# Shaping an antibody interface against a methyltransferase DNA-binding domain

The target is a methylated-DNA-[protein]-cysteine S-methyltransferase DNA binding domain-containing protein from Acidobacteriota: MKALRLPSEALAERIREAVRRVPAGFVATYGDIARAVHPRCSPRQVGWALRRAPDGLGLPWHRILAAGGRIALPGEAGLEQRMRLETEGVRFAGRRVRIEEHRYQEL

The starting binder is an antibody Fv, numbered sequentially along each chain: VH: QVQLVQSGAEVKKPGSSVKVSCKASGGSFRRYFYSWVRQAPGQGLEWMGGIVLLLKKENYAQKFQGRVTITADESTSTAYMELSSLRSEDTAVYYCARHEFSLDDDDELDIWGQGTMVTVSS VL: DIQMTQSPSTLSASVGDRVTITCRASQSVKHLLAWYQQKPGKAPKLLIYKADNLQSGVPSRFSGSGSGTEFTLTISSLQPDDFATYYCQQLPGLTGTFGGGTKVEIK

Here is the predicted structure of the unmutated complex.
């Protein structure tokens, strides 16, 4: 098994810049962000960059979802993500965002 | 079984402040939105502001900005609303309400306290 | 703050009438609107949440419709228990403004 390839700080910042482009009421997957970043990165590197972001940055991390619109974060972090999305008018079907209605297309 | 119990009626002089408490029983306190709503005699409902501890976020109606402070104490499961620089127009019943953001698409829980009469008179 | 304009302010109706109450927001609130019933001396009671979802235990003669800026509460056949004041509120409640209310009176 190979170790996770961590993003450079420059790559992590480009990931965070891409995440900032997702406006309220819209969402993207980790894969969407990974494909939007140049040079291209992996969805796991997107996750790592978001988990390592300083709290004071105000990143809209909650707008980034797993495949199919799933909230992948456990426990209170997942509840917080859902609460933030619902206050922005994002609709759910069960535990998944209705991603066809909310997916940000201009990344 | 879940209830919001508010502090008792108060009579206040103009220029003073009032702090109304709202104690929640049952369930997690952090994940709910706690809202403060008042109603003057014969008048409609007026939203004052609210707080969600999990989000570390509070917001106030523009009308009350600068006069109202909404806080909460997790250790006692109690939300508070303090209104300063009271005037006779602030005479009203003050309600706290607890709104559960949806956990699924099925239901939304909405619970109101019994109301606290605050009378502002000279 | 979003302004919520509710009409009519007072409505006279007979048992069995179809009653329609409207609520207009000064800007889009998407689907984040609730309807409440209030009787004298009592706290408001939630009827409809997220524009068109009937709260558990509320009779099926109540329905909500609309999205964006225009919303309607309908009582399909007014019953004696329905003489009350009705309020719309923009939700989620972090910026939740109430409409001015509609008092439904016996004709």
């Amino acid at each position: 098994m190979k170790a996770l390839r961590l993003p450079s700080e420059a790559l992590a910042e480009r990931i965070r810049e891409a995440v900032r482009r997702v406006p309220a009421g819209f969402v993207a997957t980790y894969g969407d962000i990974a494909r939007a970043v140049h040079p291209r990165c992996s969805p796991r590197q997107v996750g790592w960059a978001l988990r390592r972001a300083p709290d004071g940055l105000g990143l809209p991390w909650h707008r980034i979802l797993a495949a199919g619109g799933r909230i992948a974060l456990p426990g209170e972090a997942g509840l917080e993500q859902r609460m933030r999305l619902e206050t922005e008018g994002v609709r759910f079907a069960g535990r998944r965002v209705r991603i066809e209605e909310h997916r940000y297309q201009e990344l | 079984q879940v209830q919001l119990v508010q502090s008792g009626a108060e009579v206040k002089k103009p220029g003073s402040s009032v702090k109304v408490s709202c104690k929640a029983s049952g369930g997690s306190f952090r994940r709910y939105f706690y809202s403060w709503v008042r109603q003057a005699p014969g008048q409609g409902l007026e939203w004052m502001g609210g707080i969600v501890l999990l989000l570390k976020k509070e917001n106030y109606a523009q009308k009350f900005q600068g006069r109202v402070t909404i806080t909460a104490d997790e250790s006692t499961s109690t939300a508070y609303m303090e209104l300063s620089s009271l005037r006779s127009e602030d005479t009203a019943v003050y309600y706290c309400a607890r709104h559960e953001f949806s956990l699924d698409d099925d239901d939304e829980l909405d619970i109101w306290g019994q109301g606290t009469m605050v009378t502002v008179s000279s | 703050d979003i302004q919520m304009t509710q009409s009519p302010s007072t409505l006279s109706a007979s048992v069995g009438d179809r009653v329609t109450i409207t609520c207009r927001a000064s800007q889009s609130v998407k689907h984040l609107l609730a309807w409440y019933q209030q009787k004298p001396g009592k706290a408001p009671k939630l009827l409809i949440y997220k524009a068109d979802n009937l709260q558990s235990g509320v009779p099926s003669r109540f329905s909500g419709s609309g999205s964006g800026t225009e919303f309607t509460l309908t009582i399909s056949s007014l019953q004696p228990d329905d003489f009350a004041t009705y309020y719309c509120q923009q939700l989620p409640g972090l910026t939740g403004t109430f409409g001015g209310g509609t008092k439904v009176e016996i004709k």

The site is a helical stretch of the target from Glu76 to Glu88, followed by a loop bearing Gly89 and Arg91. The heavy chain covers the helix around Leu79, Met83 and Thr87, while the light chain meets its far end and the loop. All structures and outcomes here are computed predictions, and real binding may differ.

Each variant is built from, and compared with, the baseline, the best design up to that point.

## The heavy chain and the helix face

The first variant changes heavy-chain phenylalanine 101 to leucine. The ring, in CDR-H3, rests against the target's Met83 and Thr87. The variant is predicted to bind about as well as the baseline, which stays in place. Leucine keeps only Met83, and heavy-chain Leu54 slips off that residue. An aromatic ring appears dispensable here.

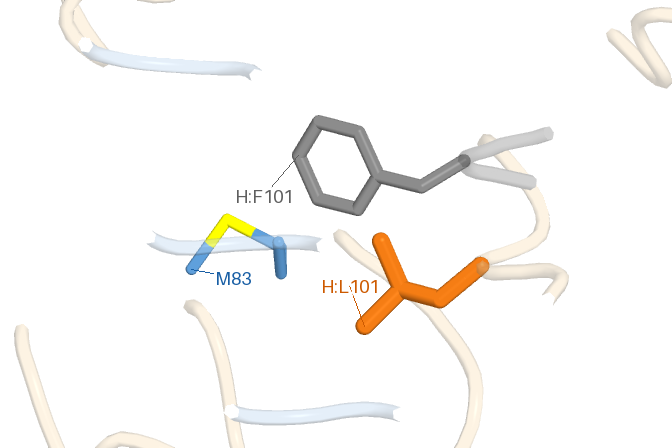
Heavy-chain phenylalanine 101 to leucine beside Met83, the old binder overlaid on the new pose, with the old side chain gray, the new one orange and target residues blue. The close-ups each come from a single predicted structure, whose polar contacts are dashed; the description keeps to bonds found in a majority of the models.

The next variant changes heavy-chain phenylalanine 101 to methionine, light-chain lysine 30 to leucine and light-chain histidine 31 to aspartate. In CDR-L1, the lysine hydrogen-bonds to the backbone of the target's Glu88, and the histidine lies against Gly89 and Arg91. The predicted verdict is weaker binding. The model cannot place this variant reliably. Leucine's inability to donate the lysine's hydrogen bond may contribute, but the changes cannot be separated.

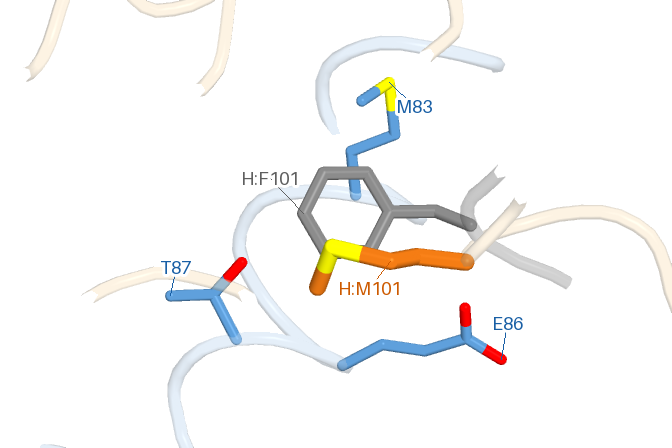
Heavy-chain phenylalanine 101 to methionine, with the target's Met83, Glu86 and Thr87.

Heavy-chain leucine 54 to tyrosine alters a CDR-H2 residue nestled among the target's Glu76, Leu79, Glu80 and Met83. Predicted affinity falls, and no dependable pose emerges. The long, rigid ring probably fits poorly between helical turns that accommodate a compact, branched side chain.

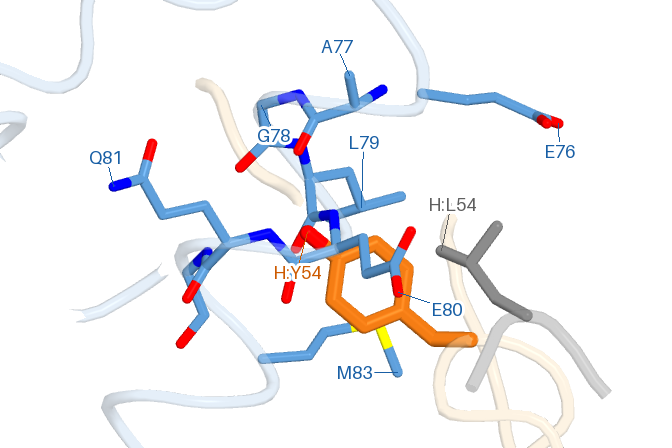
Heavy-chain leucine 54 to tyrosine, overlaid on the earlier pose, with target residues Glu76 through Met83.

Another variant combines heavy-chain arginine 30 to histidine, heavy-chain leucine 54 to arginine and light-chain leucine 32 to alanine. Arg30, in CDR-H1, forms a salt bridge with the target's Glu76; Leu54 sits against the helix, and Leu32 touches Gly89. The model expects a worse binder than the baseline and leaves its placement uncertain. Histidine is shorter than arginine and mostly neutral, while both leucines give up nonpolar surface, so any of the changes could be responsible.

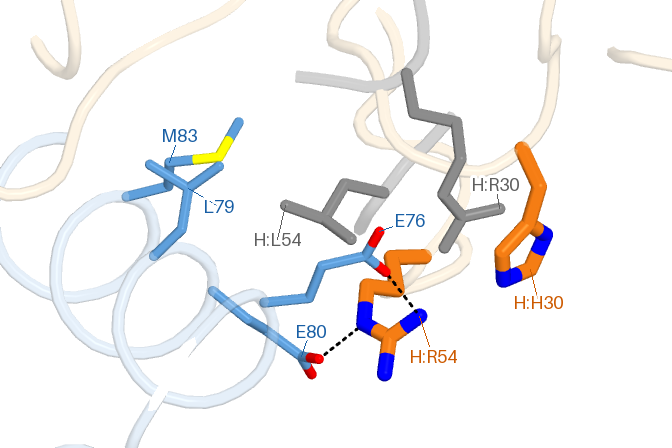
Heavy-chain leucine 54 to arginine and arginine 30 to histidine, with the target's Glu76, Leu79, Glu80 and Met83.

Next come heavy-chain arginine 31 to alanine, serine 102 to aspartate and leucine 103 to isoleucine. Arg31 leans on the target's Leu79, Ser102 grazes Arg82, and Leu103 brushes both. The prediction is weaker binding, again without a trustworthy pose. Alanine may leave Leu79 less covered, or aspartate may be repelled by the target's Glu86.

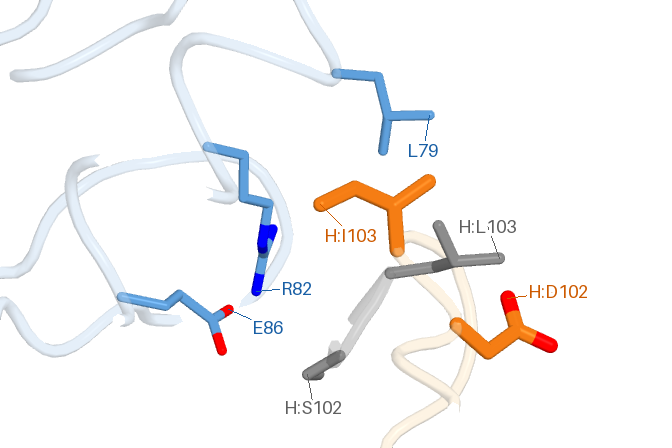
Heavy-chain leucine 103 to isoleucine and serine 102 to aspartate, overlaid on the earlier pose, with the target's Leu79, Arg82 and Glu86.

## The light chain and the end of the helix

Light-chain proline 92 to leucine replaces a CDR-L3 residue that only skims the target's Thr87. Predicted affinity improves greatly, and this variant becomes the baseline. Leucine settles against Glu88, while light-chain Leu32 reaches Thr87 and Lys30 meets Gly89. The heavy chain gives up some contact with Leu79 and Met83. A projecting nonpolar side chain probably fills space at the helix end, and removing proline's backbone constraint may also help the loop adjust.

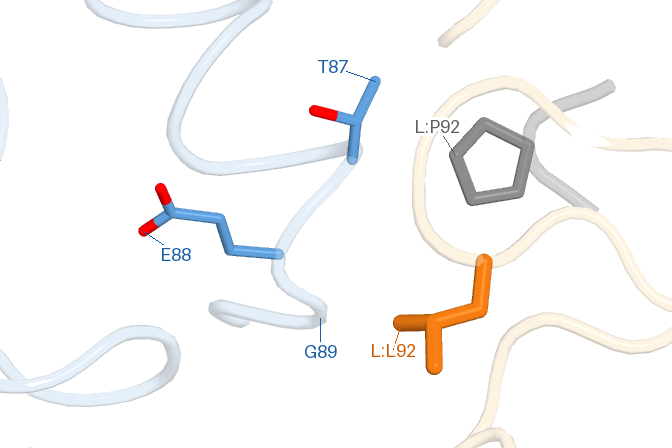
Light-chain proline 92 to leucine, the old binder overlaid on the new pose, with the target's Thr87, Glu88 and Gly89.

Light-chain lysine 30 to aspartate reverses the charge of the residue now lying against the target's Gly89. The variant is predicted to be a worse binder than the baseline, even though aspartate forms a salt bridge with Arg91. An exposed ion pair often yields little, and the short acid can neither cover Gly89 in the same way nor donate a hydrogen bond to the backbone carbonyls at the helix end.

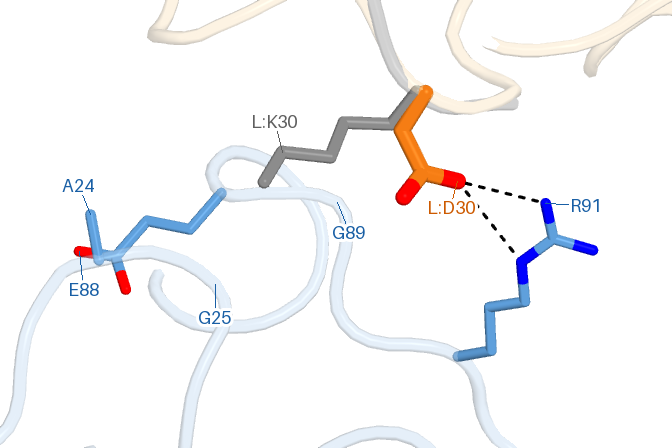
Light-chain lysine 30 to aspartate, with the target's Ala24, Gly25, Glu88, Gly89 and Arg91.

## The loops around Arg82 and Thr87

The following variant changes heavy-chain lysine 56 to arginine, heavy-chain leucine 103 to tyrosine and light-chain glycine 93 to asparagine. Lys56 has no persistent target contact. Leu103 now touches the target's Leu79 and hydrogen-bonds to Arg82 through backbone, and Gly93 shares a backbone-to-backbone hydrogen bond with Thr87. The predicted verdict is stronger binding, so all three changes enter the baseline. Asn93 preserves the backbone bond, neither Arg56 nor Tyr103 holds a steady contact, and heavy-chain Phe101 regains Met83. These contacts do not clearly explain the gain or assign it to one change.

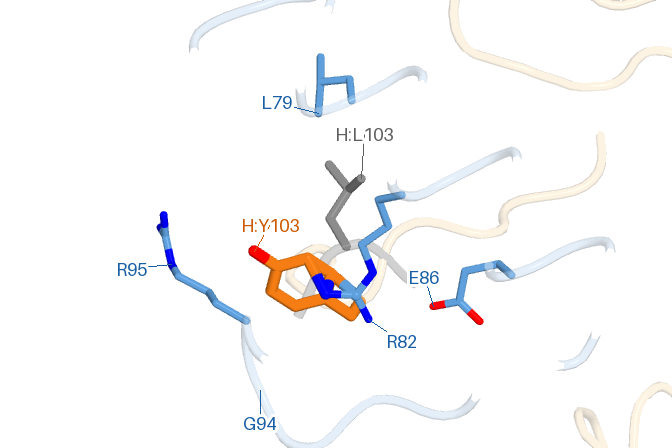
Heavy-chain leucine 103 to tyrosine, with the target's Leu79, Arg82, Glu86, Gly94 and Arg95.

Heavy-chain arginine 30 to proline is then combined with light-chain asparagine 93 to aspartate and leucine 94 to serine. Arg30 pairs with the target's Glu76, while Asn93 bonds to Thr87 through its backbone and Leu94 rests against it. Predicted affinity drops sharply, and the model finds no reliable arrangement. The salt bridge becomes impossible, an acid arrives near Glu88, and a nonpolar side chain is lost beside Thr87. Each could play a part.

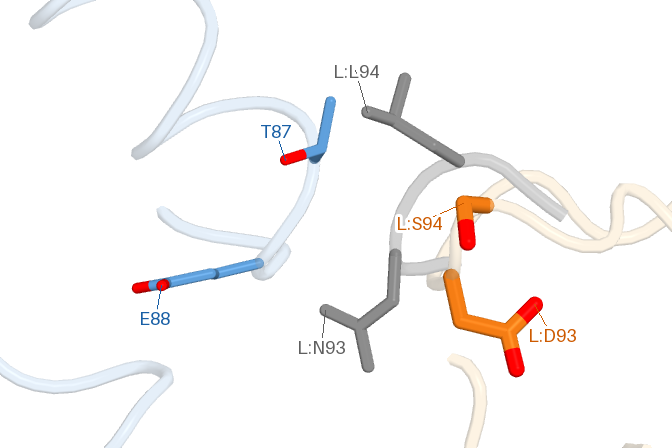
Light-chain asparagine 93 to aspartate and leucine 94 to serine, overlaid on the earlier pose, with the target's Thr87 and Glu88.

Heavy-chain aspartate 105 to serine removes a CDR-H3 charge that has no lasting target contact. The variant is expected to bind about as well as the baseline and is not carried forward. Serine also stays clear of the target, although light-chain Lys30 recovers its hydrogen bond to the Glu88 backbone. Position 105 seems too peripheral for this change to matter.

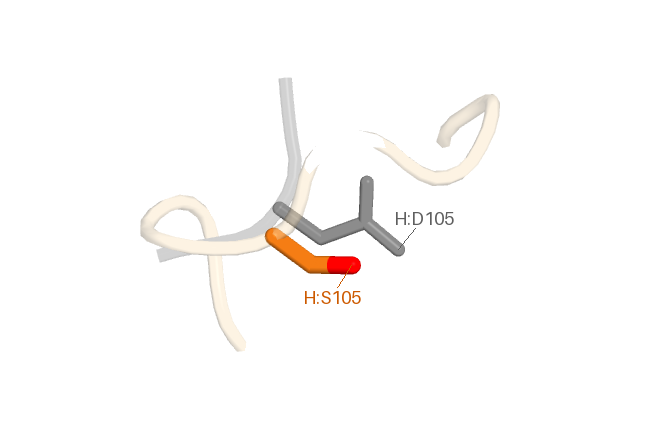
Heavy-chain aspartate 105 to serine, with no target residue near enough to draw.

Light-chain leucine 92 to isoleucine moves the branch point of the side chain lying against the target's Glu88. The prediction shows no real difference, and leucine stays. Isoleucine makes the same contact, suggesting that nonpolar bulk matters more here than exact shape.

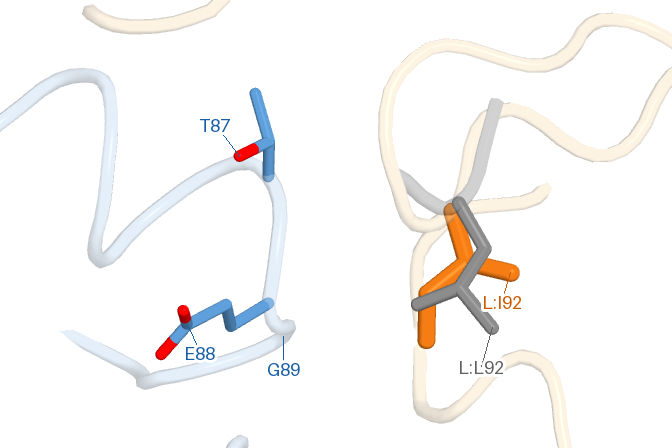
Light-chain leucine 92 to isoleucine, with the target's Thr87, Glu88 and Gly89.

## The two ends of the helix

One variant joins heavy-chain arginine 30 to tyrosine, heavy-chain aspartate 104 to glutamate and light-chain leucine 94 to threonine. Arg30 pairs with the target's Glu76, Asp104 has no regular partner, and Leu94 touches Thr87. Predicted affinity declines. Tyrosine lies against Glu76 without pairing charges, the longer glutamate forms a salt bridge with Arg82, and threonine keeps Thr87. Heavy-chain Leu54 and Leu55 lose Glu76 and Glu80, respectively. The new ion pair apparently fails to offset the loosening at the start of the helix.

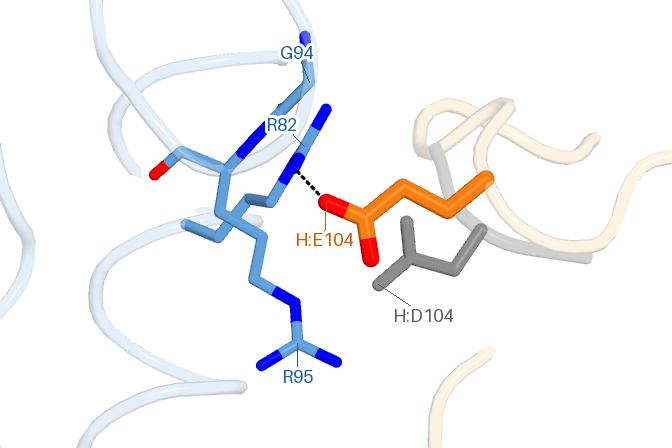
Heavy-chain aspartate 104 to glutamate, with the target's Arg82, Gly94 and Arg95.

The next changes are heavy-chain leucine 55 to alanine, light-chain leucine 32 to phenylalanine and light-chain asparagine 93 to proline. Leu55 spans the target's Glu80, Met83 and Arg84, Leu32 contacts Thr87 and Gly89, and Asn93 supplies the backbone bond to Thr87. The model predicts a far worse binder than the baseline, with no settled pose. Alanine may leave a gap, phenylalanine may crowd the helix end, and proline lacks a backbone amide hydrogen to donate. Their individual effects are unknown.

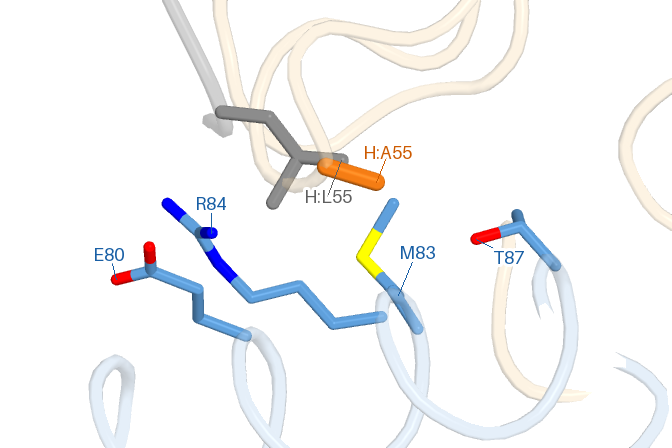
Heavy-chain leucine 55 to alanine, with the target's Glu80, Met83, Arg84 and Thr87.

Heavy-chain arginine 30 to glutamine alters only the salt-bridge partner of the target's Glu76. The predicted verdict is weaker binding. Glutamine still hydrogen-bonds to Glu76, but heavy-chain Phe101 loses Met83. A neutral hydrogen bond seems a poor substitute for the charge pair, consistent with the setbacks in the variants carrying histidine, proline or tyrosine here.

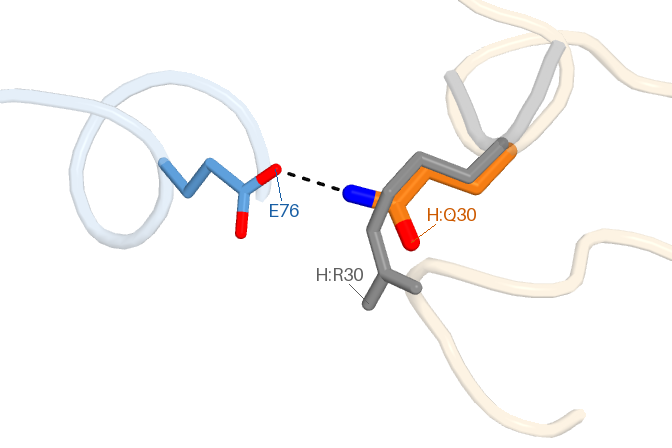
Heavy-chain arginine 30 to glutamine, with the target's Glu76.

Light-chain leucine 92 to proline puts the starting residue back where leucine meets the target's Glu88. Predicted affinity falls steeply. Proline again only skims Thr87, light-chain Lys30 leaves Gly89, and heavy-chain Phe101 leaves Glu86. The reversal suggests that position 92 helps seat its neighbors as well as making its own contact.

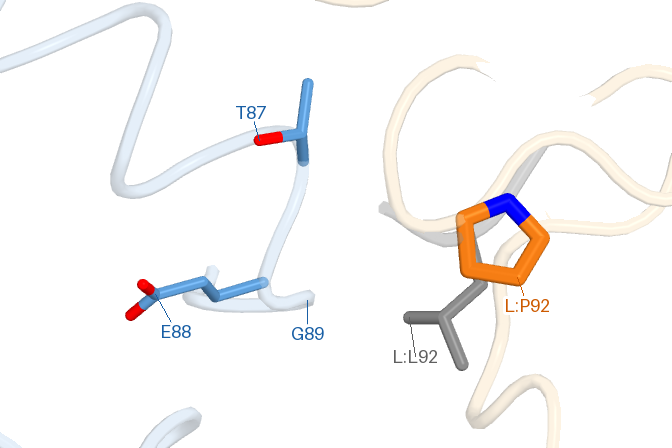
Light-chain leucine 92 to proline, with the target's Thr87, Glu88 and Gly89.

## The heavy chain around Met83

Heavy-chain arginine 31 to tyrosine, valine 52 to tryptophan and leucine 54 to arginine are made together. Arg31 now brushes the target's Leu79 and Met83, Val52 touches Met83, and Leu54 lies against Glu76, Leu79 and Glu80. The variant is predicted to bind far worse than the baseline. Yet tyrosine hydrogen-bonds to Glu76 and touches Glu80, tryptophan covers Met83 and Arg84, and arginine forms a salt bridge with Glu80. Meanwhile, position 54 loses Glu76 and Leu79, and heavy-chain Leu55 loses Met83. The larger residues probably trade a close nonpolar fit for less useful surface contacts.

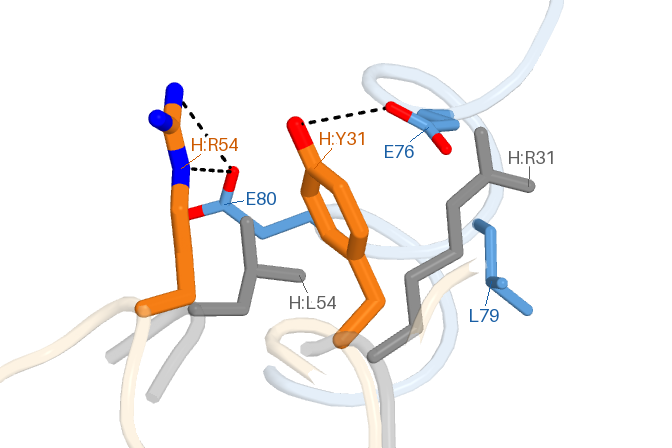
Heavy-chain leucine 54 to arginine and arginine 31 to tyrosine, the old binder overlaid on the new pose, with the target's Glu76, Leu79 and Glu80.

Heavy-chain tyrosine 103 to phenylalanine removes the hydroxyl from a ring with no consistent target contact. The prediction is essentially unchanged, and tyrosine stays. Phenylalanine rests against the target's Arg82, but neither that contact nor the hydroxyl appears decisive.

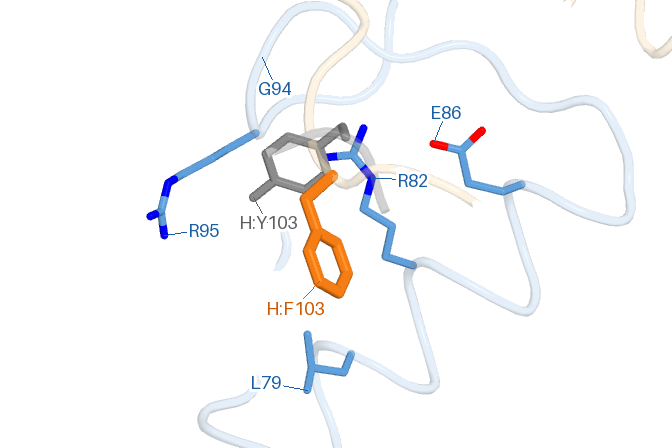
Heavy-chain tyrosine 103 to phenylalanine, with the target's Leu79, Arg82, Glu86, Gly94 and Arg95.

Heavy-chain phenylalanine 101 to leucine returns on the present baseline, where the ring touches the target's Met83, Glu86 and Thr87. Predicted affinity improves, and the change is kept. This time leucine holds both Met83 and Thr87. Heavy-chain Leu54 regains Met83 as Val52 lets go, and Leu55 gains a backbone hydrogen bond with Arg84, although Lys57 also approaches that like charge. The smaller residue may let CDR-H2 settle closer. Since the same change was neutral earlier, its value seems to depend on the changes adopted in between.

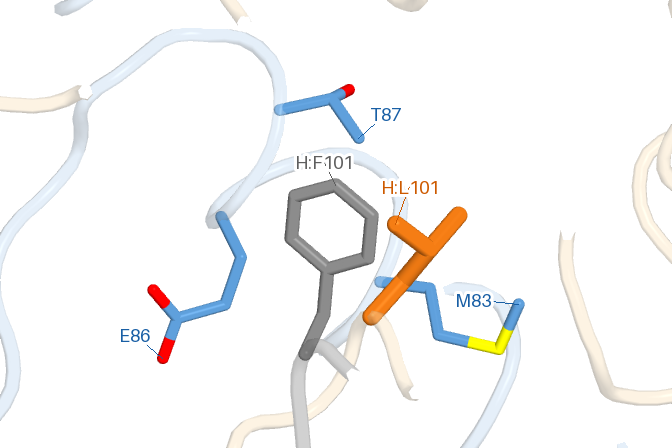
Heavy-chain phenylalanine 101 to leucine, with the target's Met83, Glu86 and Thr87.

## The assembled interface

This last variant is the best overall: VH: QVQLVQSGAEVKKPGSSVKVSCKASGGSFRRYFYSWVRQAPGQGLEWMGGIVLLLRKENYAQKFQGRVTITADESTSTAYMELSSLRSEDTAVYYCARHELSYDDDDELDIWGQGTMVTVSS VL: DIQMTQSPSTLSASVGDRVTITCRASQSVKHLLAWYQQKPGKAPKLLIYKADNLQSGVPSRFSGSGSGTEFTLTISSLQPDDFATYYCQQLLNLTGTFGGGTKVEIK

It carries heavy-chain Arg56, Leu101 and Tyr103 and light-chain Leu92 and Asn93. Its interface is modelled with confidence, and it is predicted to bind far better than the starting design. In this model, Arg56 pairs with the target's Glu80 while lying near the like-charged Arg84, and Tyr103 rests against Glu86.

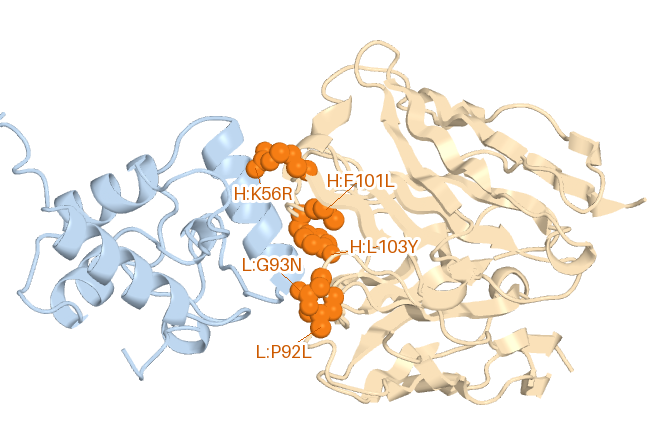
The final complex, with the target pale blue, the binder pale orange and side chains that differ from the start as orange spheres.

## What this target wants from a binder

The predictions favor compact nonpolar side chains along the target's Leu79, Met83 and Thr87, supplied by leucines at heavy-chain 54, 55 and 101. At the helix end they favor leucine or isoleucine at light-chain 92 against Glu88, the clearest single gain. Light-chain Leu32, Leu94 and the backbone of residue 93 complete the hold on Thr87, although none was changed alone.

Around this core, the predictions favor long, positive side chains: heavy-chain Arg30 for Glu76 and light-chain Lys30 for the Glu88 backbone and Gly89. Light-chain Lys50 also pairs with Glu86, but was never varied. Heavy-chain 103 accepts tyrosine or phenylalanine, and 105 accepts aspartate or serine.

The predictions disfavor proline at light-chain 92, aspartate at light-chain 30, a neutral residue at heavy-chain 30 and bulky replacements at heavy-chain 54. They also caution against trading existing contacts for a new salt bridge, since variants that did so to reach Arg91, Arg82 or Glu80 are all expected to bind more weakly.